# Recognizing the charged face of a bacterial four-helix bundle protein

The helical face of this bacterial four-helix bundle protein mixes acidic and basic side chains with patches of hydrocarbon. A binder must cover those patches while compensating the nearby charges for the water they lose.

The target sequence is: MRTEKSIVYKKAFDFSVRIVNLHKYLSDEKREYTLGKQVLRSGTSIGANIREGLEGQSRKDFVAKLSIALKEAAETEYWLELLNATEILEERIAKSLLTDVKEIIEILNSIIKTTRNSVDSK

The starting antibody Fv is: VH: EVQLVQSGAEVKKPGESLKISCKGSGYSFTSYYIGWVRQMPGKGLEWMGYIYPYNSETRYSEKFKVQVTISADKSISTAYLQWSSLKASDTAMYYCARAKKLLYDRSAFDVWGQGTLVTVSS VL: DIVMTQTPLSLSVTPGQPASISCRSSQSVRYSSRYNYLHWYLQKPGQSPQLLIYEASNRFSGVPDRFSGSGSGTDFTLKISRVEAEDVGVYYCMQSRQEPLTFGQGTKVEIK

Folding the sequences together gives this model.
């Protein structure tokens, strides 16, 4: 129920699908295996941590898991920027993926802030 | 499930304005492009343009660039196609359709709205 | 603009027989060794278009396996191994390699 109705989880899952396709592209077309593994791990971990947070037992656990997802999103952002700066990944593809992850970061920050304010007031 | 539901048929006179809508449900609306496709009576399909609802990035076919405005309200998962001054030659069926963002940012239109028939006559 | 040319424009097929539709682009729609930005749609009478084949050869979910797509670069083919009554309508190819996105003229398929 929570995962089915979570907008940020749905976005993170769709992003993970794009990251899996990115990994295939880097491997097949660019023969880039090392950075490909890094972006695969961090990019797909965003949704995994959000899902763990949605299944958590407390608001503190929820915030902790979403904070981990936020760190994974920031790492993914770094790998995408590096892949573009080294011309392994063309700008249009990199910009499209960066737009997705920046949106997820924005939503995660908002959720964490709102949840922390609720915890602090009670 | 995943649906795009368009506003109803319109009968208009030349010179009038019009805004038709396309509401998405069952998926993360801001993760997909929404394209608009025109089909004149008895004719084929013509791409008019698209919008990426997260950031309102829009692109137009040169043919339609000054004739219509494409917009979206992501808070209600709705895209719009708008004319400031209709012409008789605008008589057509108008479809919205979403494009999945795989590795490449525009793939196929995988879900289509039911269409909005616009009739412009004196 | 990339011009998409379909042949034939009209096709009359005996039920149970194969059908083949060609789509040719004025420029390559290949992005990489894996990806061709070429897609096939069917518009049944009175209905919205529906996706059949994406990226040249991948059947969309729920599309019967009698539909297959092939080709690369500039020359593409949609095949129907055994045409059924429900397959009547207009078939369009579309490229999404570059803007503007462009469709072929359509191929009307009917049962004789």
């Amino acid at each position: 129920m929570r995962t089915e109705k979570s907008i940020v989880y749905k976005k993170a899952f769709d992003f993970s699908v794009r990251i899996v396709n990115l990994h295939k592209y880097l491997s097949d077309e660019k023969r880039e295996y090392t950075l490909g593994k890094q972006v695969l791990r961090s990019g797909t971990s965003i949704g995994a941590n959000i899902r763990e947070g949605l299944e958590g037992q407390s608001r503190k656990d929820f915030v902790a898991k979403l904070s981990i997802a936020l760190k994974e999103a920031a790492e993914t952002e770094y790998w995408l920027e590096l892949l573009n700066a080294t011309e392994i990944l063309e700008e249009r593809i990199a910009k499209s993926l960066l737009t997705d992850v920046k949106e997820i970061i924005e939503i995660l920050n908002s959720i964490i802030k709102t949840t922390r304010n609720s915890v602090d007031s009670k | 499930e995943v649906q795009l539901v368009q506003s109803g048929a319109e009968v208009k006179k030349p010179g009038e304005s019009l805004k038709i809508s396309c509401k998405g449900s069952g998926y993360s609306f801001t993760s997909y492009y929404i394209g608009w496709v025109r089909q004149m009576p008895g004719k084929g399909l013509e791409w008019m343009g698209y919008i990426y609802p997260y950031n309102s990035e829009t692109r137009y076919s040169e043919k339609f660039k000054v004739q219509v405005t494409i917009s979206a309200d992501k808070s209600i998962s709705t895209a719009y196609l708008q004319w400031s001054s209709l012409k008789a030659s605008d008589t057509a069926m108008y479809y919205c359709a979403r494009a999945k963002k795989l590795l490449y940012d525009r793939s196929a239109f995988d879900v289509w709205g039911q269409g909005t028939l616009v009739t412009v006559s004196s | 603009d990339i011009v998409m040319t379909q042949t034939p424009l009209s096709l009359s097929v005996t039920p149970g027989q194969p059908a083949s539709i060609s789509c040719r682009s004025s420029q390559s729609v290949r992005y990489s060794s894996r990806y061709n930005y070429l897609h096939w749609y069917l518009q049944k009478p009175g209905q919205s278009p529906q996706l059949l084949i994406y990226e040249a050869s991948n059947r969309f979910s729920g599309v019967p396996d009698r539909f297959s797509g092939s080709g690369s670069g500039t020359d593409f083919t949609l095949k129907i191994s055994r045409v059924e009554a429900e397959d009547v309508g207009v078939y369009y190819c579309m490229q999404s390699r570059q803007e503007p996105l462009t469709f072929g003229q359509g191929t009307k398929v009917e049962i004789k």

All structures and binding effects here are computed, not measured, and may be mistaken. Binder residues carry HC or LC for the heavy or light chain, unprefixed residues belong to the target, and numbering is sequential along each chain. Each mutant is compared with the parent sequence, the best design up to that point.

## The loops along the helical face

With threonine in place of HC Leu102, alanine in place of HC Arg106 and leucine in place of LC Tyr37, predicted binding rises sharply. HC Arg106 sits close to Arg92, so the small, neutral alanine plausibly relieves repulsion. HC Thr102 keeps the backbone hydrogen bond to Arg18, and LC position 37 makes no steady contact either way. Elsewhere, LC Arg30 gains a salt bridge to Glu29, LC Arg97 pairs with Glu90 and HC Asp105 hydrogen-bonds to Ser96, while LC Tyr31 leaves Ile93. No substitution can be credited alone, and all three enter the parent sequence.

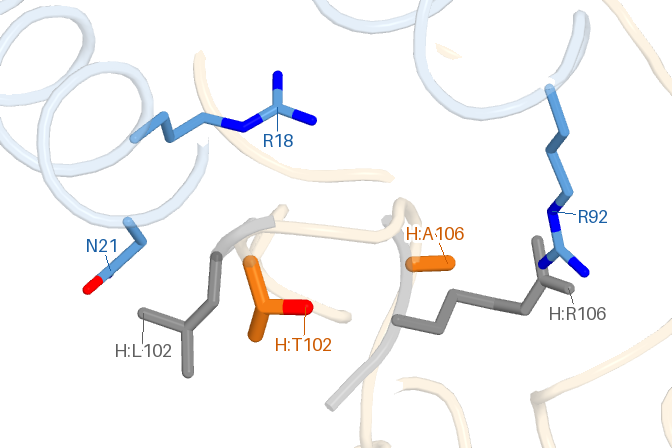
Threonine in place of HC Leu102 and alanine in place of HC Arg106 appear near Arg18, Asn21 and Arg92, with old side chains gray, new ones orange and target residues blue. These views use one predicted model apiece and draw its polar contacts as dashes; the text goes by what most predictions agree on, which may be fewer bonds.

Carrying tryptophan in place of HC Ser31, histidine in place of HC Asn55 and glutamate in place of HC Thr102, the binder is expected to attach far less firmly. In the parent sequence, these positions respectively hydrogen-bond to Lys11, graze Thr99 and hold Arg18 through the backbone. The mutant has no reliable modelled pose, so the effects of added bulk and added charge cannot be separated.

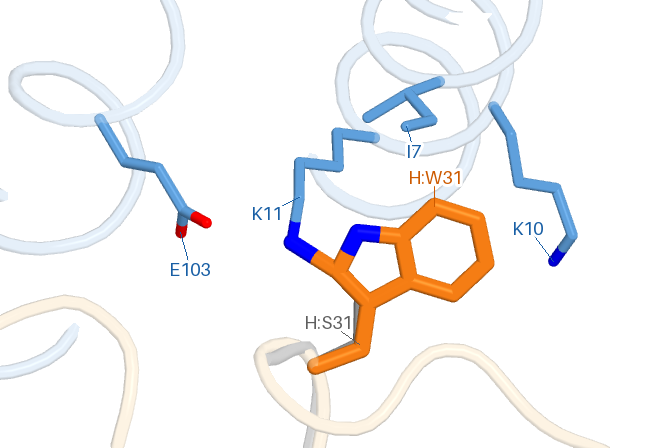
Tryptophan in place of HC Ser31 is shown with Ile7, Lys10, Lys11 and Glu103.

For threonine in place of HC Tyr33 and phenylalanine in place of HC Tyr54, computed binding goes down steeply. HC Tyr54 rests on Glu103 and hydrogen-bonds to Glu106, whereas HC Tyr33 only brushes Ser96. Phenylalanine lacks the hydroxyl suited to a carboxylate, and threonine may support the neighboring loops less well than a ring does. Both ideas are inferences, since the mutant's placement is uncertain.

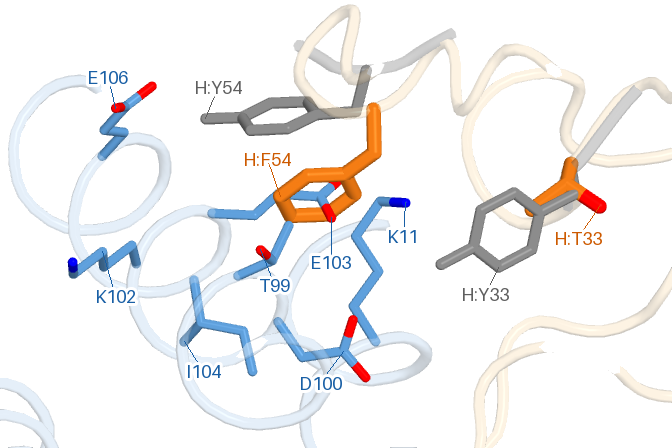
Phenylalanine in place of HC Tyr54 and threonine in place of HC Tyr33 are laid onto the parent pose near Thr99, Glu103 and Glu106.

With glutamine in place of HC Lys101 and valine in place of LC Tyr31, modelled binding drops heavily. Although HC Lys101 lies against the like-charged Arg18, it forms a salt bridge with Asp100 and a hydrogen bond to the Ser96 backbone. Losing that ion pair may cost more than the relief from repulsion repays. LC Tyr31 only skims Tyr25, but without a dependable structure its loss cannot be discounted.

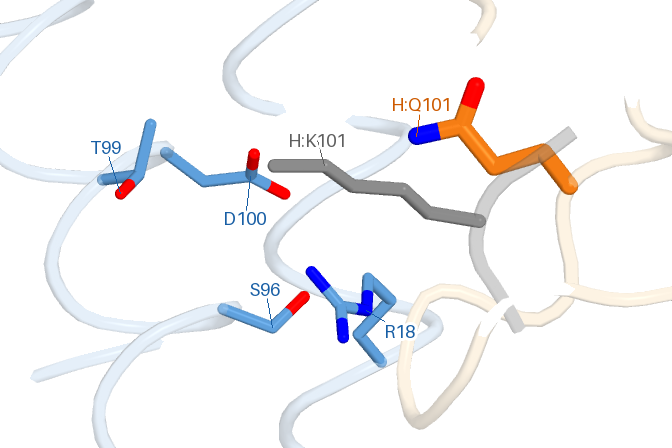
Glutamine in place of HC Lys101 is superimposed on the parent pose beside Arg18, Ser96 and Asp100.

A mutant with arginine in place of HC Tyr54, lysine in place of LC Arg97 and aspartate in place of LC Glu99 is predicted to hold much more weakly. Arginine might seem suited to Glu103 and Glu106, but it gives up the tyrosine's flat packing surface. LC Arg97 pairs with Glu90 and bonds to Arg92 through its backbone, and LC Glu99 grazes Arg92. Their replacements keep the charge but shorten the reach. No clear pose shows which change matters.

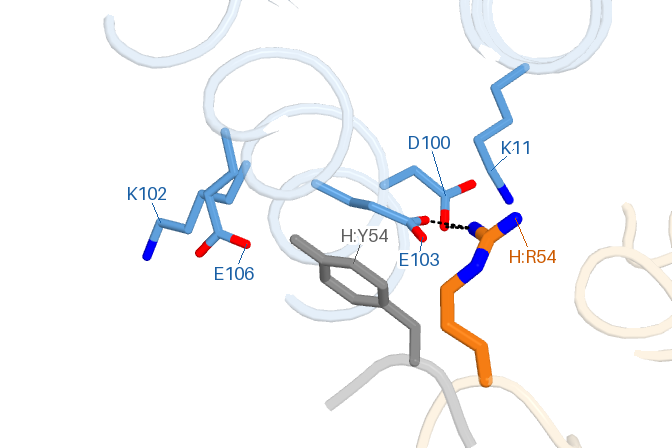
Arginine in place of HC Tyr54 is drawn with Lys102, Glu103 and Glu106.

## The LC edge at Glu29

For leucine in place of LC Ser32 and threonine in place of LC Ser96, predicted binding goes far down. LC Ser32 nestles against Glu29, and LC Ser96 makes a backbone hydrogen bond to Arg92. Larger, branched side chains could crowd either spot, though the mutant cannot be placed well enough to tell.

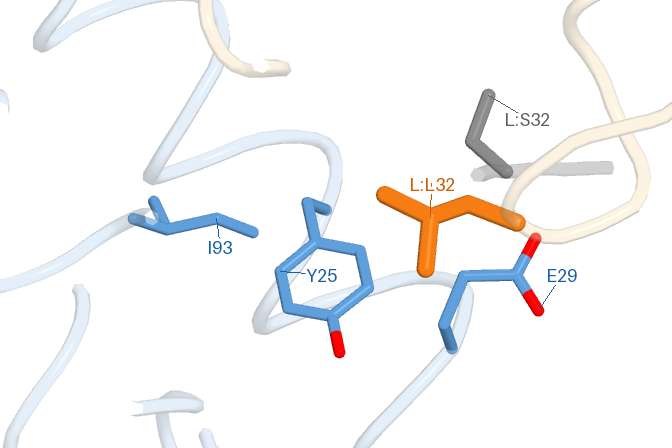
Leucine in place of LC Ser32 appears with Tyr25, Glu29 and Ile93.

With glycine in place of HC Ser28 and arginine in place of LC Ser32, computed binding drops sharply. HC Ser28 has no steady contact in the parent sequence, and arginine could in principle pair with Glu29, so the contacts do not explain the loss. The bound geometry is unresolved, leaving crowding by arginine and a looser glycine loop as conjectures.

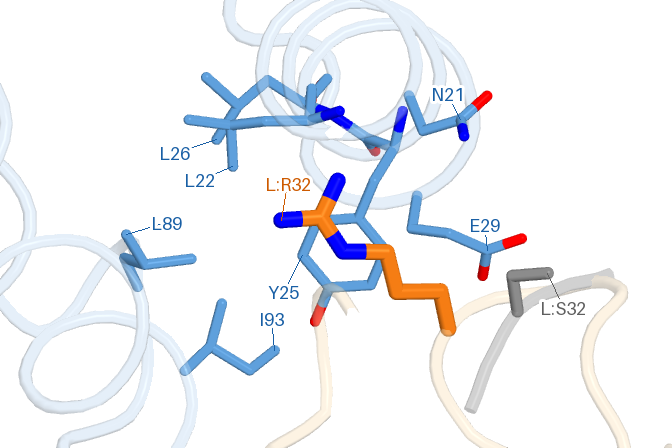
Arginine in place of LC Ser32 is overlaid on the parent pose near Tyr25, Leu26 and Glu29.

Carrying aspartate in place of both LC Arg30 and LC Ser32, the binder is expected to attach less firmly. The salt bridge from LC position 30 to Glu29 disappears, and LC Asp32 lies against Tyr25 and Glu29, bringing like charges together. This mismatch probably outweighs new packing of LC Tyr31 on Ile93 and LC Arg34 on Lys24.

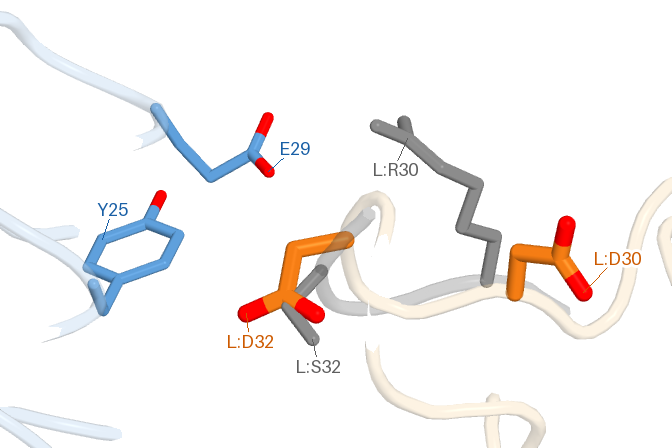
Aspartates in place of LC Arg30 and LC Ser32 are shown with Tyr25 and Glu29.

## The rings over Ile93 and Thr99

For lysine in place of HC Tyr104 and glutamine in place of LC Asn36, modelled binding goes down. Lysine still meets Ile93, and neither amide at LC position 36 steadily contacts the target. However, HC Asp105 loses its packing against Arg92 and Ser96 and its hydrogen bond to the latter, while LC Ser33 gains a bond to Asp28 and LC Arg34 reaches Lys24. The tyrosine may help position its neighbor in the loop.

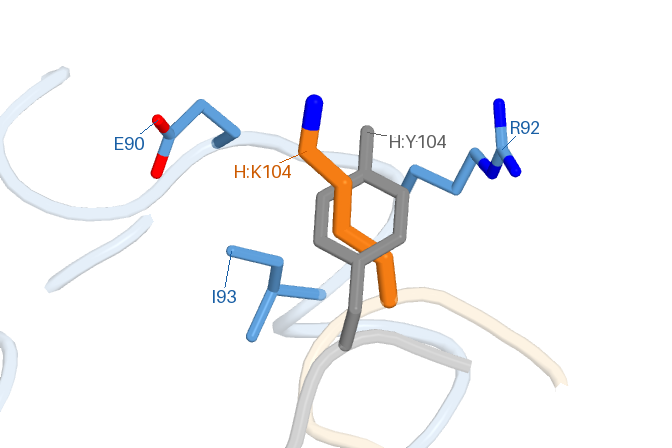
Lysine in place of HC Tyr104 is drawn with Glu90, Arg92 and Ile93.

With leucine in place of HC Tyr104 and lysine in place of LC Tyr31, predicted binding falls steeply. The substitutions remove the rings on Ile93 and beside Tyr25, and no trustworthy pose remains. Both positions may prefer an aromatic side chain, as their earlier replacements also suggest, but neither is tested alone.

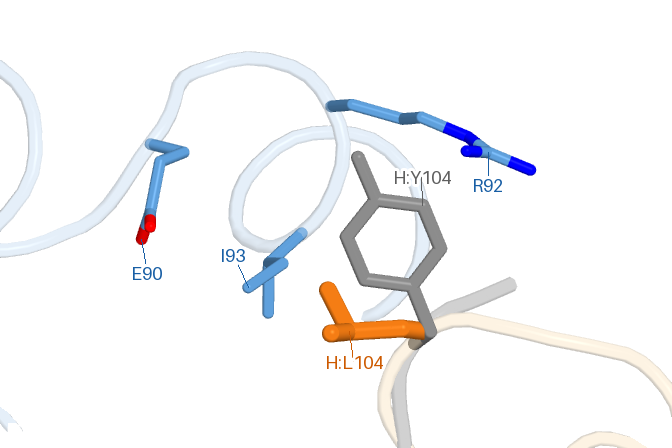
Leucine in place of HC Tyr104 appears beside Glu90, Arg92 and Ile93.

Given glutamate in place of HC Ser31, asparagine in place of HC Tyr52 and aspartate in place of HC Glu57, the binder is computed to attach far less firmly. The parent residues respectively hydrogen-bond to Lys11, cover Thr99 and form a salt bridge with Lys95. Asparagine and aspartate may be too short to keep the latter contacts, although the mutant's orientation is uncertain. The first mutant remains the parent sequence.

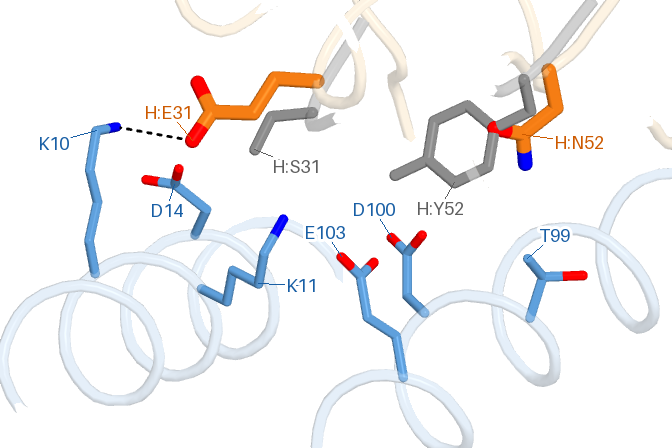
Asparagine in place of HC Tyr52 and glutamate in place of HC Ser31 are shown with Lys11, Thr99, Asp100 and Glu103.

## The surface from Arg92 to Lys11

For proline in place of HC Ala106 and glutamate in place of LC Gln98, predicted binding goes up. Proline grazes Arg92 as alanine does, while LC Glu98 loses the glutamine's slight contact with it. HC Ser28 and HC Thr30 gain hydrogen bonds to Lys11 and Glu103, and LC Tyr31 settles against Arg92. In exchange, HC Asp105 and LC Arg30 lose their salt bridges to Arg92 and Glu29. Proline may stiffen the loop, but the contacts give no clear cause. Both substitutions carry forward.

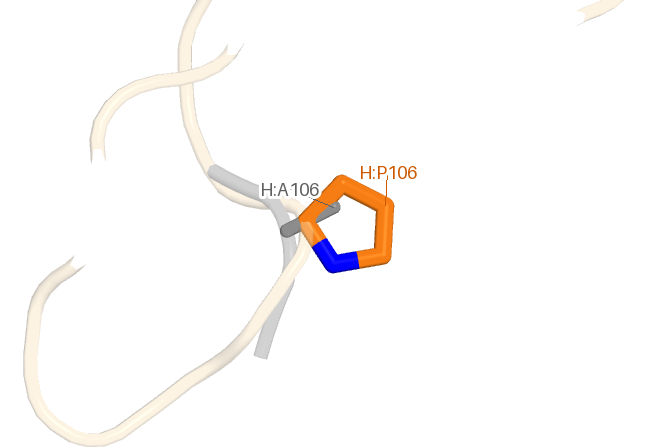
Proline in place of HC Ala106 is shown with no target residue near enough to draw.

With tryptophan in place of HC Ser31 and threonine in place of HC Asn55, modelled binding rises. Where serine offers a hydrogen bond to Lys11, the indole spreads across Lys11, Phe15, Asp100, Glu103 and Ile104. A broad ring suits such a patch, covering both nonpolar residues and the carbon stems of charged ones. HC Thr55 adds only a light touch on Thr99. The packing is a plausible contributor, but it is not isolated, and the same tryptophan with different companions fares poorly in the second mutant. Both substitutions join the parent sequence.

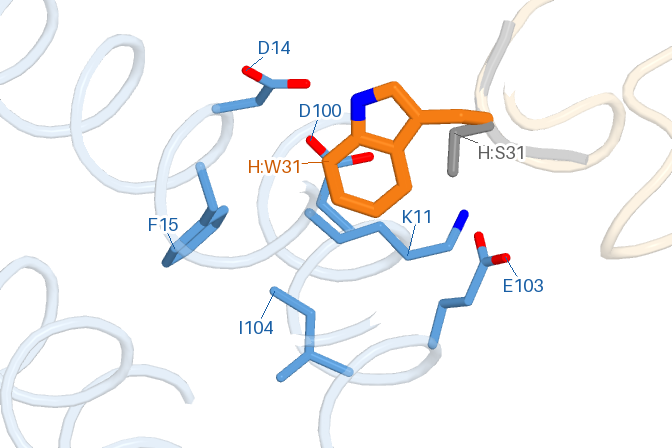
Tryptophan in place of HC Ser31 is drawn among Lys11, Phe15, Asp100, Glu103 and Ile104.

Carrying histidine in place of HC Leu103, glutamate in place of HC Asp105 and leucine in place of LC Glu98, the binder is expected to attach far less firmly. HC Leu103 sits on Leu22, Tyr25 and Ile93, a hydrophobic patch that probably suits polar histidine poorly. Lengthening HC Asp105 could disturb its hydrogen bond to Ser96, while LC Glu98 only brushes Arg92. No reliable structure separates these effects, and the parent sequence stands.

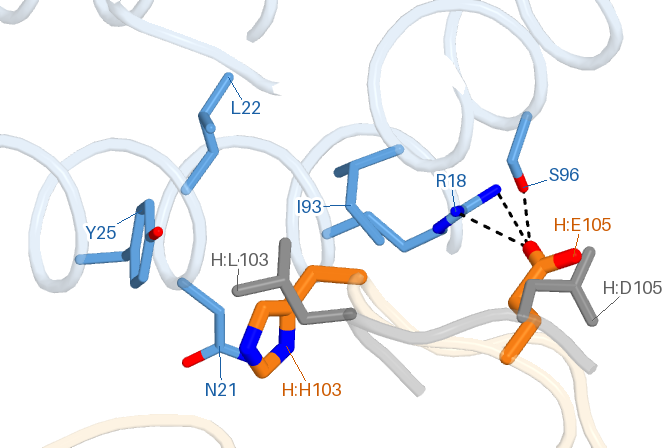
Histidine in place of HC Leu103 and glutamate in place of HC Asp105 appear with Leu22, Tyr25, Ile93 and Ser96.

## The interface as a whole

The best design of the series carries HC Trp31, HC Thr55, HC Thr102, HC Pro106, LC Leu37 and LC Glu98. It is predicted to bind far better than the starting Fv, through a confidently modelled interface.

Its sequence is: VH: EVQLVQSGAEVKKPGESLKISCKGSGYSFTWYYIGWVRQMPGKGLEWMGYIYPYTSETRYSEKFKVQVTISADKSISTAYLQWSSLKASDTAMYYCARAKKTLYDPSAFDVWGQGTLVTVSS VL: DIVMTQTPLSLSVTPGQPASISCRSSQSVRYSSRYNLLHWYLQKPGQSPQLLIYEASNRFSGVPDRFSGSGSGTDFTLKISRVEAEDVGVYYCMQSREEPLTFGQGTKVEIK

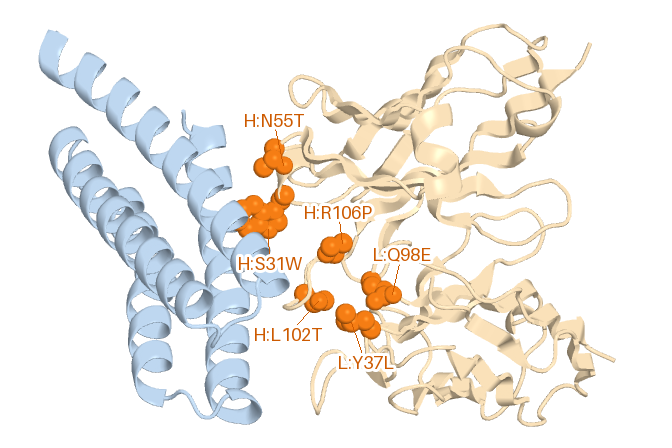
The whole complex shows the target in pale blue and the binder in pale orange, with side chains that differ from the start as orange spheres.

The predictions favor nonpolar packing bordered by matched polar groups, although every preference is inferred from combined substitutions. The packing comes from aliphatic HC Leu103 on Leu22, Tyr25 and Ile93, and from rings: HC Trp31 over Phe15 and Ile104, HC Tyr52 and HC Tyr54 along Thr99, and HC Tyr104 and LC Tyr31 on Ile93. The favored salt bridges join HC Lys101 to Asp100, HC Glu57 to Lys95 and LC Arg34 to Asp28. Hydrogen bonds link HC Tyr54 to Glu106, HC Asp105 to Ser96 and LC Ser33 to Glu29, while binder backbone groups meet Arg18 and Arg92.

The predictions also favor compact, neutral residues at HC position 106 and LC position 32. They argue against a positive side chain at HC position 106, acids facing Glu29, a polar residue on the Leu22 patch and removal of the interface tyrosines.